User: The target is a ribonuclease H-like domain-containing protein from a Nitrospinota bacterium.

Target sequence: MEIDFFKKPGENAAPKKRVVVFDIETRLGADEVGGWGNKHLMRVAVAVAHDSLDGSFKVFYEEQAKELIALLKCADLVVGYNIRNFDYAVLRPYTDEQLEKTLPTFDLCEEVEKILRFRLKLDSIAQSTLGVGKSADGLQSLKWVKEGKLDLVRDYCIQDVKVTLDVFNYALENKKLFYADKSGKKKEIPAAWDLAPRYRRG

Starting nanobody, numbered sequentially along the chain: QVQLQESGGGLVQPGGSLRLSCAASGDTRGAIGPGWYRQSPGKQRELVATIFDGGGVLHVYSVKGRFTISRENAKNAWYLQMNSLKPEDTGVYYCHAIHIDSPASWGQGTQVTVSS

Predicted complex (target, then binder):
Amino acid sequence: MEIDFFKKPGENAAPKKRVVVFDIETRLGADEVGGWGNKHLMRVAVAVAHDSLDGSFKVFYEEQAKELIALLKCADLVVGYNIRNFDYAVLRPYTDEQLEKTLPTFDLCEEVEKILRFRLKLDSIAQSTLGVGKSADGLQSLKWVKEGKLDLVRDYCIQDVKVTLDVFNYALENKKLFYADKSGKKKEIPAAWDLAPRYRRG
Amino acid sequence: QVQLQESGGGLVQPGGSLRLSCAASGDTRGAIGPGWYRQSPGKQRELVATIFDGGGVLHVYSVKGRFTISRENAKNAWYLQMNSLKPEDTGVYYCHAIHIDSPASWGQGTQVTVSS
């Protein structure tokens, strides 16, 4: 048993699982890098992570991409939306690791697709589940990068991470999510996920 | 280190308007995503709206077209203009700010009651 002089009483209790929810906004879009097969050329503009260890949002610019990866490697669970296919590919130039194979990943896009057998946009789930909508999209983010307005890109990325986090927590609390089908009808997604076998083993 | 203080709540008739204000003080550097949440009787706290520096807004659809969020950076303040109020808008309204590398900040809440 090891005592940390800076810990308050009770902080030596068994630690909660560290969950990191993250998202990346890129400098370049798919058309600028020759298609969706070249995500590794898109480069990090801004990445944001919500870290359950302290409940904070953490911001990483391109020169801090390795710090982001180090944070992800400390997590017991890494959560995002389409991160195994997209965000890890964008991170490829900043690490020698195959993050999609080594990180304890809970990709909401993949988990929803396993249930429904088709893919949904996060915004569809967020609108039907949380009742929230956004006034900007990823094309606006790329425009801000070209204009050098990385603070606006950061703020947009924080919105996406917060929505992702809230959808994830809603599913854990309620065992379901919702979406709207093509006719606008609200449909249930049975999301009774058990996270215990998904956490990093050490 | 960010302290948030709401004002502007009260009793109003259906169809009426209120303007909520949130003043931020203390170390406001890094406070981003100012917004409003509400808690109706017997319900969980829910997002109403958040506004970001670029003018992007995250809002619930039940208030779209009726509520407008705005901010005044020079005063470290943000506002919720609530028009066409309905009885279901009754609740405690909390201002909220996201802070990089720190937990979010919350105000103490201000009561809004929409009743004839």

All structures and binding effects discussed here are computed, and none has been measured.

Is the variant with p.Gly56Ala, p.Leu58Phe, p.Ile98Pro and p.Pro103Val a stronger binder?

Reply: No, it's predicted to be much weaker, with no reliable placement on the target. In the starting design, the binder's Leu58 in CDR2 rests against target Val132, Lys134 and Val163, and its Ile98 in CDR3 against target Phe57. Phenylalanine may crowd the first site and proline may distort CDR3, but neither is tested alone.

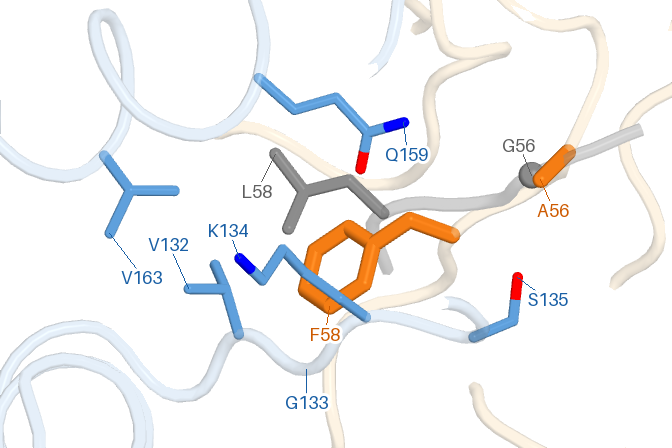
p.Leu58Phe and p.Gly56Ala laid onto the earlier pose, with old side chains gray, new ones orange and target residues blue, including Val132, Ser135 and Val163. The close-ups each come from a single predicted structure, whose polar contacts are dashed; the text follows the consensus of the predictions, so the two can differ.

User: Is p.Ile32Asp with p.Val57Ser, p.Leu58Val and p.Ser102Asn something I'd regret ordering, binding-wise?

Reply: Probably; predicted binding gets far worse, and no convincing complex emerges. Aspartate puts a charge where the binder's Ile32 in CDR1 meets target Ile158, while valine shortens the binder's reach at position 58. Lost hydrophobic contact is a plausible cause.

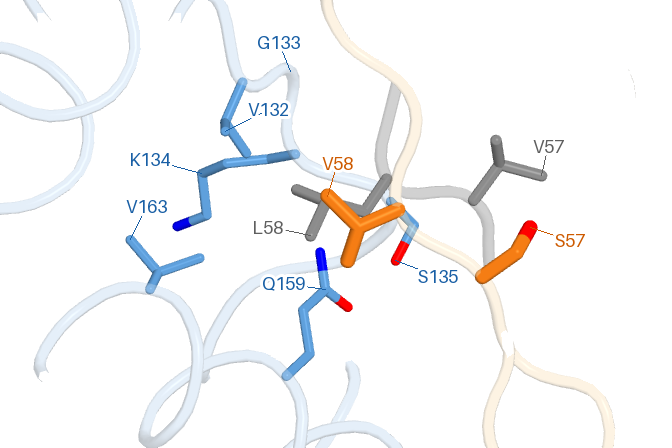
p.Leu58Val and p.Val57Ser with target Val132, Lys134, Ser135 and Val163.

User: Does the p.Ile100Asp variant enhance binding to the target?

Reply: No, it sharply reduces predicted binding and leaves the docking uncertain. The binder's Ile100 in CDR3 lies against Val59 on a target strand. Aspartate is costly to shield from water and probably makes a poor partner for valine.

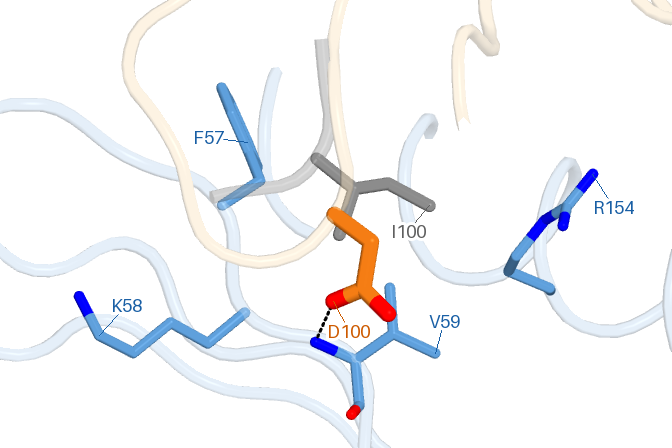
p.Ile100Asp with target Phe57, Lys58, Val59 and Arg154.

User: How would binding shift if the binder took on p.Gly56Leu?

Reply: It would probably strengthen a great deal. The binder's Gly56 in CDR2 only grazes target Ser135 and Gln159, whereas leucine reaches Trp144, Asp155 and Tyr156, apparently filling vacant space beside aromatic rings. Binder Phe52 also gains contact with target Ile158. Binder Asp53 loses its backbone hydrogen bond to target Asp155, but those two negative charges are no longer close, which may help. This variant becomes the running best.

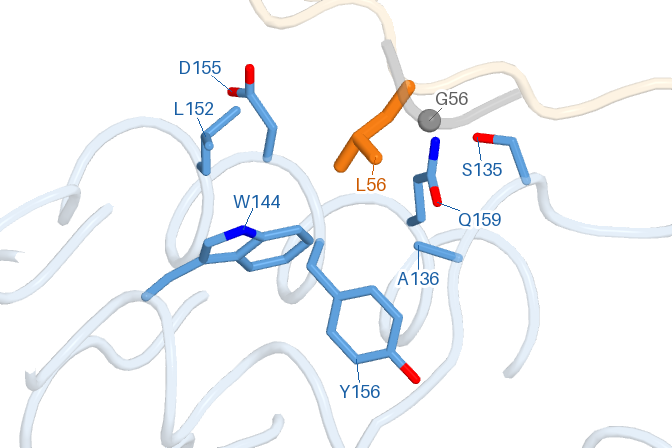
p.Gly56Leu with target Trp144, Asp155, Tyr156 and Gln159.

User: Identify the impact of adding p.Ile32Tyr, p.Gly55Gln, p.Val57Gln and p.Asp101Thr on binding strength.

Reply: Predicted strength decreases steeply, and the binder has no dependable position. In the running best, binder Val57 and Asp101 form backbone hydrogen bonds with target Ser135 and Phe57, respectively. New side chains could in principle preserve those, so the old contacts don't explain the result. Added bulk at binder positions 32 and 55 is one possibility.

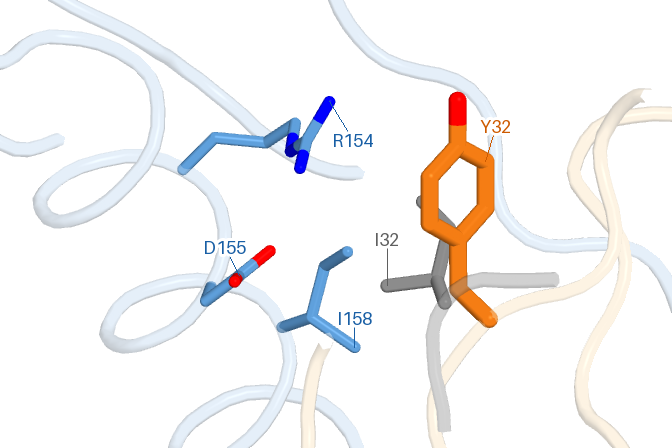
p.Ile32Tyr laid onto the earlier pose, with target Arg154, Asp155 and Ile158.

User: Is binding better after p.Asp53Glu, p.Leu58Ser, p.His59Arg and p.Ile100Leu, or not?

Reply: Not. It's predicted to be far worse. Serine at binder position 58 hydrogen-bonds to the backbone of target Gly133 but gives up leucine's contacts with Val132, Lys162 and Val163. Binder positions 57 and 59 lose their backbone pairing with that target loop, and Leu56 loses target Trp144. Binder Leu100 still meets target Val59 and Glu53 remains peripheral, suggesting that the damage lies mainly along the loop.

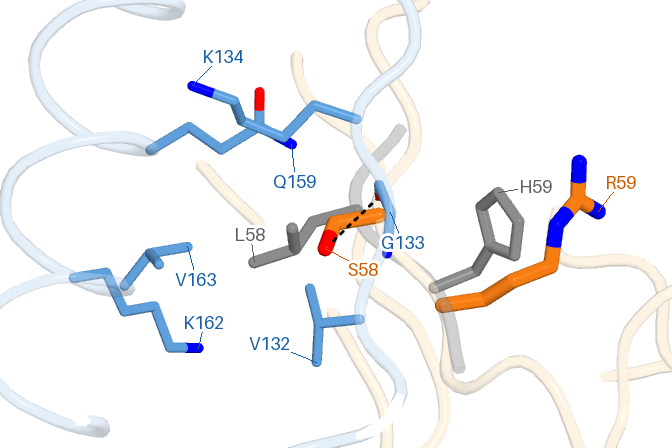
p.Leu58Ser and p.His59Arg with target Val132, Gly133, Lys162 and Val163.

User: Is the p.Phe52Tyr variant a stronger binder?

Reply: No, it's a much weaker one in the prediction. The binder's Phe52 sits against Asp155, Ile158 and Gln159 on a target helix. Tyrosine loses Ile158 without gaining a hydrogen bond, and binder Leu58 loses target Lys162. In this setting, the added hydroxyl may disturb the fit without finding a partner.

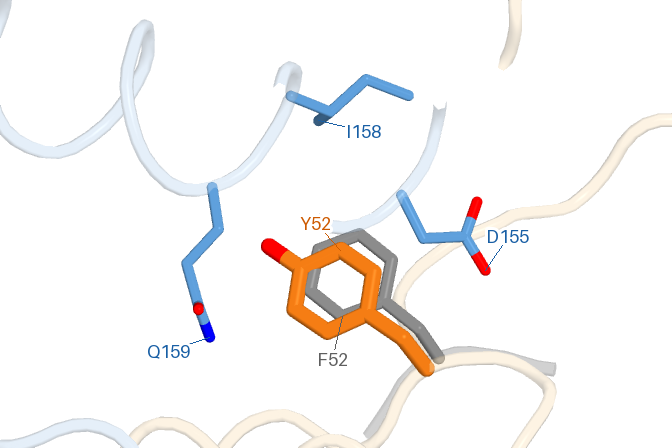
p.Phe52Tyr with target Asp155, Ile158 and Gln159.

User: Would I regret ordering p.Phe52Leu, p.Leu56Ile, p.Ile98Thr and p.Pro103Leu together?

Reply: Probably; expected binding falls a long way, with no trustworthy bound arrangement. The binder loses its ring against the target helix, changes shape beside target Trp144 and Tyr156, and offers target Phe57 a smaller, more polar partner. Any of these could be responsible.

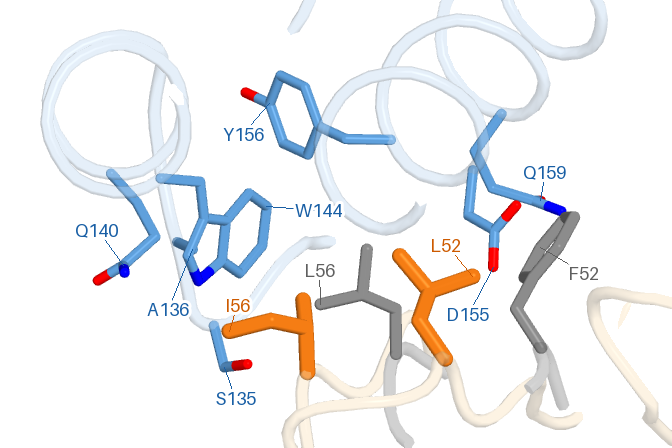
p.Leu56Ile and p.Phe52Leu with target Trp144, Asp155, Tyr156 and Gln159.

User: Does combining p.Ile32Asp, p.Leu56Tyr, p.His59Tyr and p.Asp101Trp enhance binding?

Reply: No, it greatly reduces computed binding, and the complex is poorly defined. Tyrosine may be too big for the space the binder's Leu56 fills. Large rings also arrive at binder positions 59 and 101, whose backbones pair with target Gly133 and Phe57, and Asp32 brings a charge near target Asp155. Their effects can't be separated.

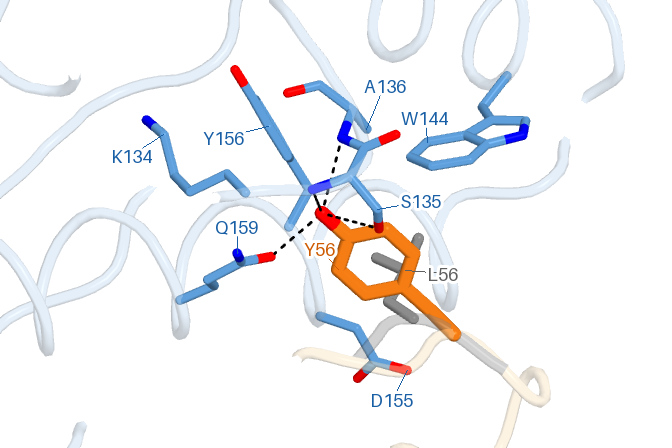
p.Leu56Tyr with target Ser135, Trp144, Asp155 and Tyr156.

User: How would binding shift with p.Phe52Tyr, p.Gly54Ser, p.Val57Ile and p.Ala104Pro?

Reply: It would probably strengthen. The binder's Gly54 only skims the target helix, but Ser54 settles against Asp151, Leu152 and Asp155, hydrogen-bonding to Asp155 through both backbone and side chain. Binder Tyr52 now keeps target Ile158 and hydrogen-bonds to Gln159. Since tyrosine alone fares badly, its value seems to depend on the accompanying substitutions, though none can be credited individually.

Binder Ile57 retains a backbone hydrogen bond to target Ser135, and Pro104 stays peripheral. Binder Leu58 trades target Lys162 and Val163 for Gly133 and Gln159, while Leu56 loses Trp144. All four substitutions join p.Gly56Leu in the running best.

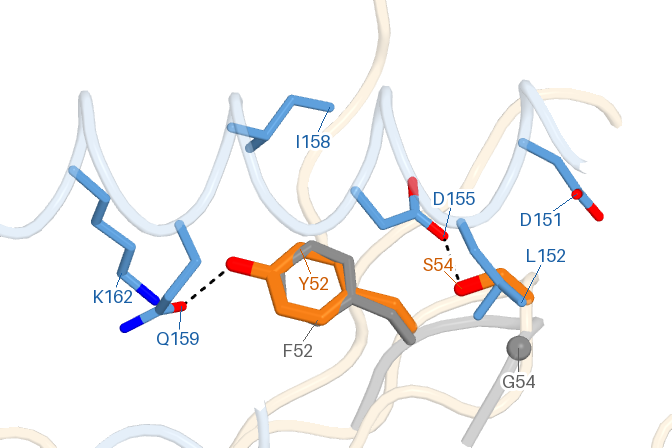
p.Phe52Tyr and p.Gly54Ser with target Asp151, Leu152, Asp155, Ile158 and Gln159.

User: Identify the impact of p.Ile32Leu, p.Asp53Ala, p.Ile98Glu and p.Ser102Val on binding strength.

Reply: Predicted strength decreases greatly. Binder Glu98 still touches target Phe57 and adds a salt bridge to Lys162, while the other substituted positions keep their contacts. However, binder Tyr52 loses its hydrogen bond to target Gln159, Ser54 loses Asp151, and Leu58 loses Gly133. The salt bridge may not repay the cost of placing a charge against an aromatic ring.

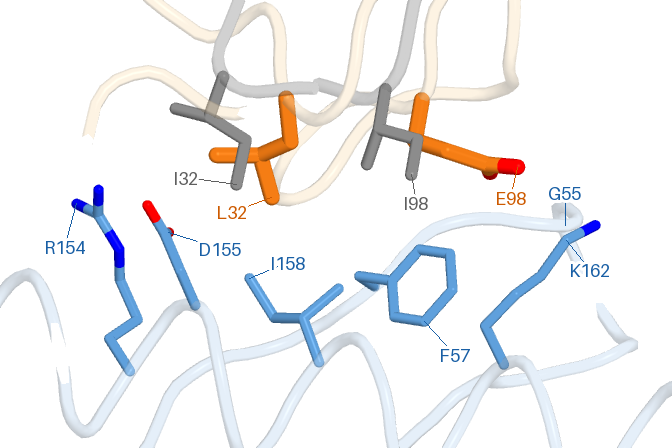
p.Ile98Glu and p.Ile32Leu with target Phe57, Ile158 and Lys162.

User: Is binding better after p.Ile100Asp on the current running best, or not?

Reply: Not. The prediction is far worse on this background too. Binder Asp100 stays against target Val59 and even hydrogen-bonds to its backbone, but CDR2 loses the same contacts as in the previous variant. That new bond apparently can't make up for replacing a hydrophobic side chain with a charged one.

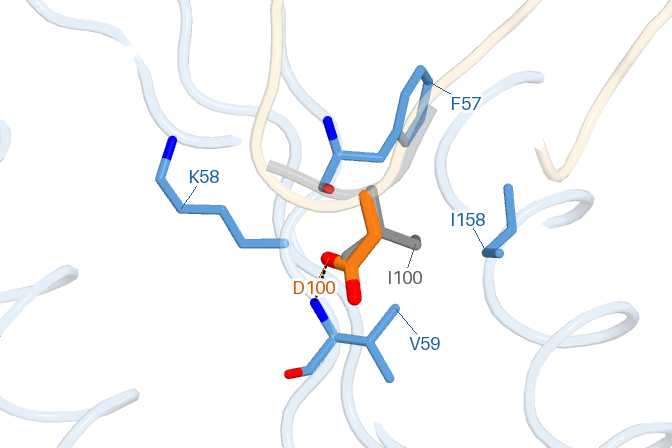
p.Ile100Asp with target Phe57, Val59 and Ile158.

User: Is the p.Asp101Asn variant a stronger binder?

Reply: No, it's predicted to be weaker. Binder Asn101 keeps the backbone pairing with target Phe57 and adds a hydrogen bond to the backbone of Val59. CDR2 rearranges, with Tyr52 again losing its bond to target Gln159 and His59 regaining its pairing with Gly133. The local contacts don't explain the decline, though aspartate's charge might suit the nearby target Lys58.

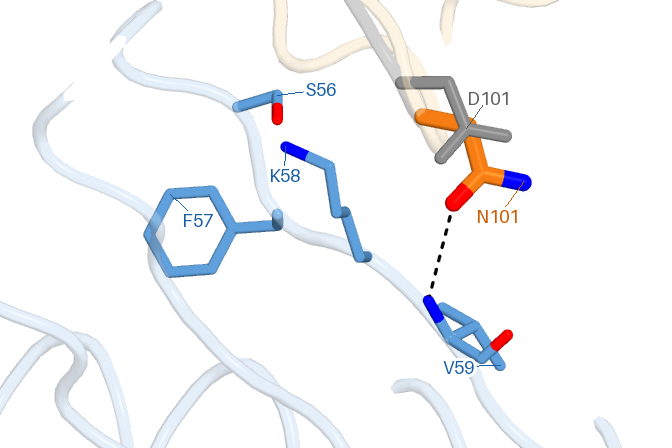
p.Asp101Asn with target Ser56, Phe57, Lys58 and Val59.

User: Is p.Tyr52Ile with p.Ile57Thr, p.Leu58Arg and p.Pro104Thr an order I'd regret?

Reply: Probably; modelled binding gets much worse. Binder Arg58 gains a salt bridge to target Asp160 and a hydrogen bond to Ser135, but Ile52 hardly reaches the helix and Thr57 makes no lasting contact. Binder Ser54 loses its hydrogen bonds to target Asp155, and Asp53 moves close to that like charge. The weakened hold on the helix likely outweighs arginine's gains.

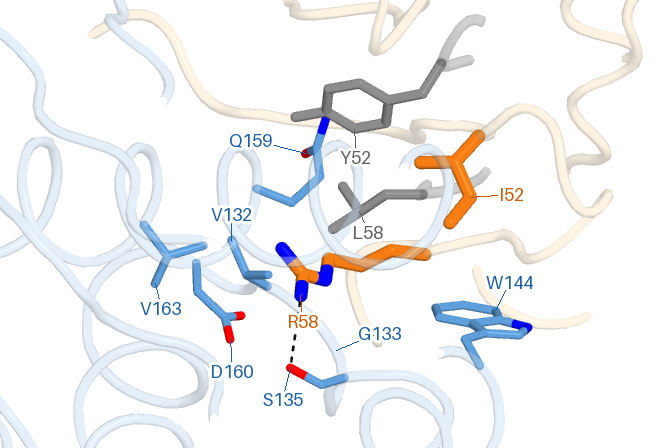
p.Leu58Arg and p.Tyr52Ile with target Val132, Ser135, Gln159 and Asp160.

User: Does the p.Ile100Glu variant enhance binding?

Reply: No, it reduces predicted binding by a wide margin. Binder Glu100 touches target Val59 just as isoleucine does, so the contacts alone don't account for the drop. Together with the aspartate results, it suggests that this site disfavors an acidic side chain at either length.

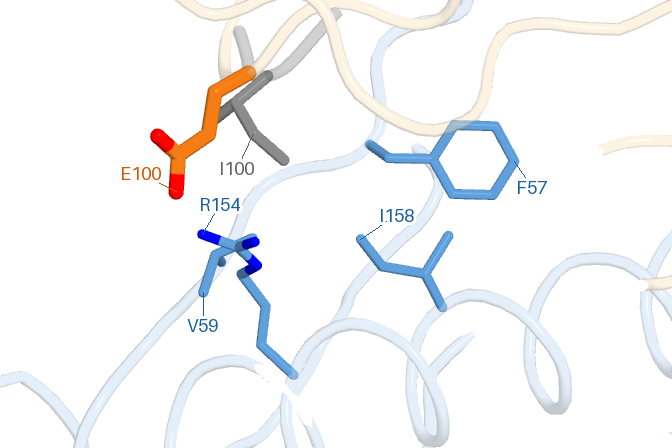
p.Ile100Glu with target Phe57, Val59, Arg154 and Ile158.

User: Which design is best overall?

Reply: The one carrying p.Phe52Tyr, p.Gly54Ser, p.Gly56Leu, p.Val57Ile and p.Ala104Pro. It is predicted to bind far better than the starting design, with moderate confidence in the modelled interface.

Its sequence: QVQLQESGGGLVQPGGSLRLSCAASGDTRGAIGPGWYRQSPGKQRELVATIYDSGLILHVYSVKGRFTISRENAKNAWYLQMNSLKPEDTGVYYCHAIHIDSPPSWGQGTQVTVSS

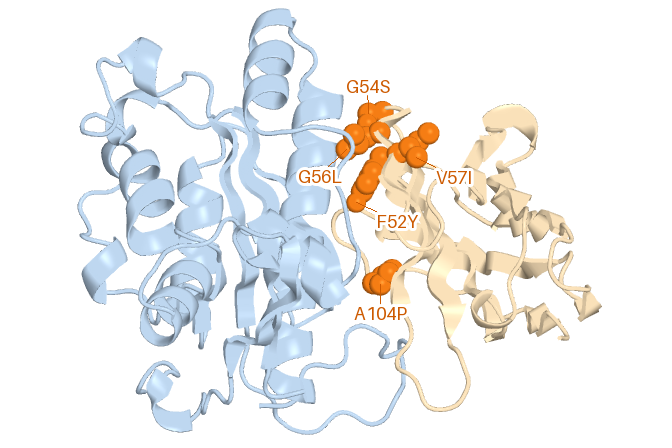
The whole final complex, with the target pale blue, the binder pale orange and side chains that differ from the start as orange spheres.

User: What does this target want from a binder?

Reply: The predictions favor a CDR2 fitted closely to the target helix around Asp155. Leucine at binder position 56, against target Asp155 and Tyr156, is the clearest single gain. They also favor an aromatic ring at 52 and a small hydrogen-bond donor at 54, with Tyr52 supported only alongside Ser54, Ile57 and Pro104.

Along the target loop from Gly131 to Ser135, the favored design keeps a hydrophobic Leu58 and backbone hydrogen bonds from binder Ile57 and Tyr61. In CDR3, it keeps hydrophobic Ile98 and Ile100 against target Phe57 and Val59, with Asp101 pairing along that strand. Binder Ile32 covers target Ile158, and framework Tyr37 and Gln44 hydrogen-bond to target Lys162 and Glu173.

The predictions argue most clearly against acidic residues at binder position 100, and also against Asn101 or Tyr52 introduced alone. Replacements for Ile32, Leu56, Leu58 and Ile98 fare poorly too, but only in combinations, so that evidence is weaker. Here, a new hydrogen bond or salt bridge is not enough to improve predicted binding when it comes at the expense of existing hydrophobic contacts.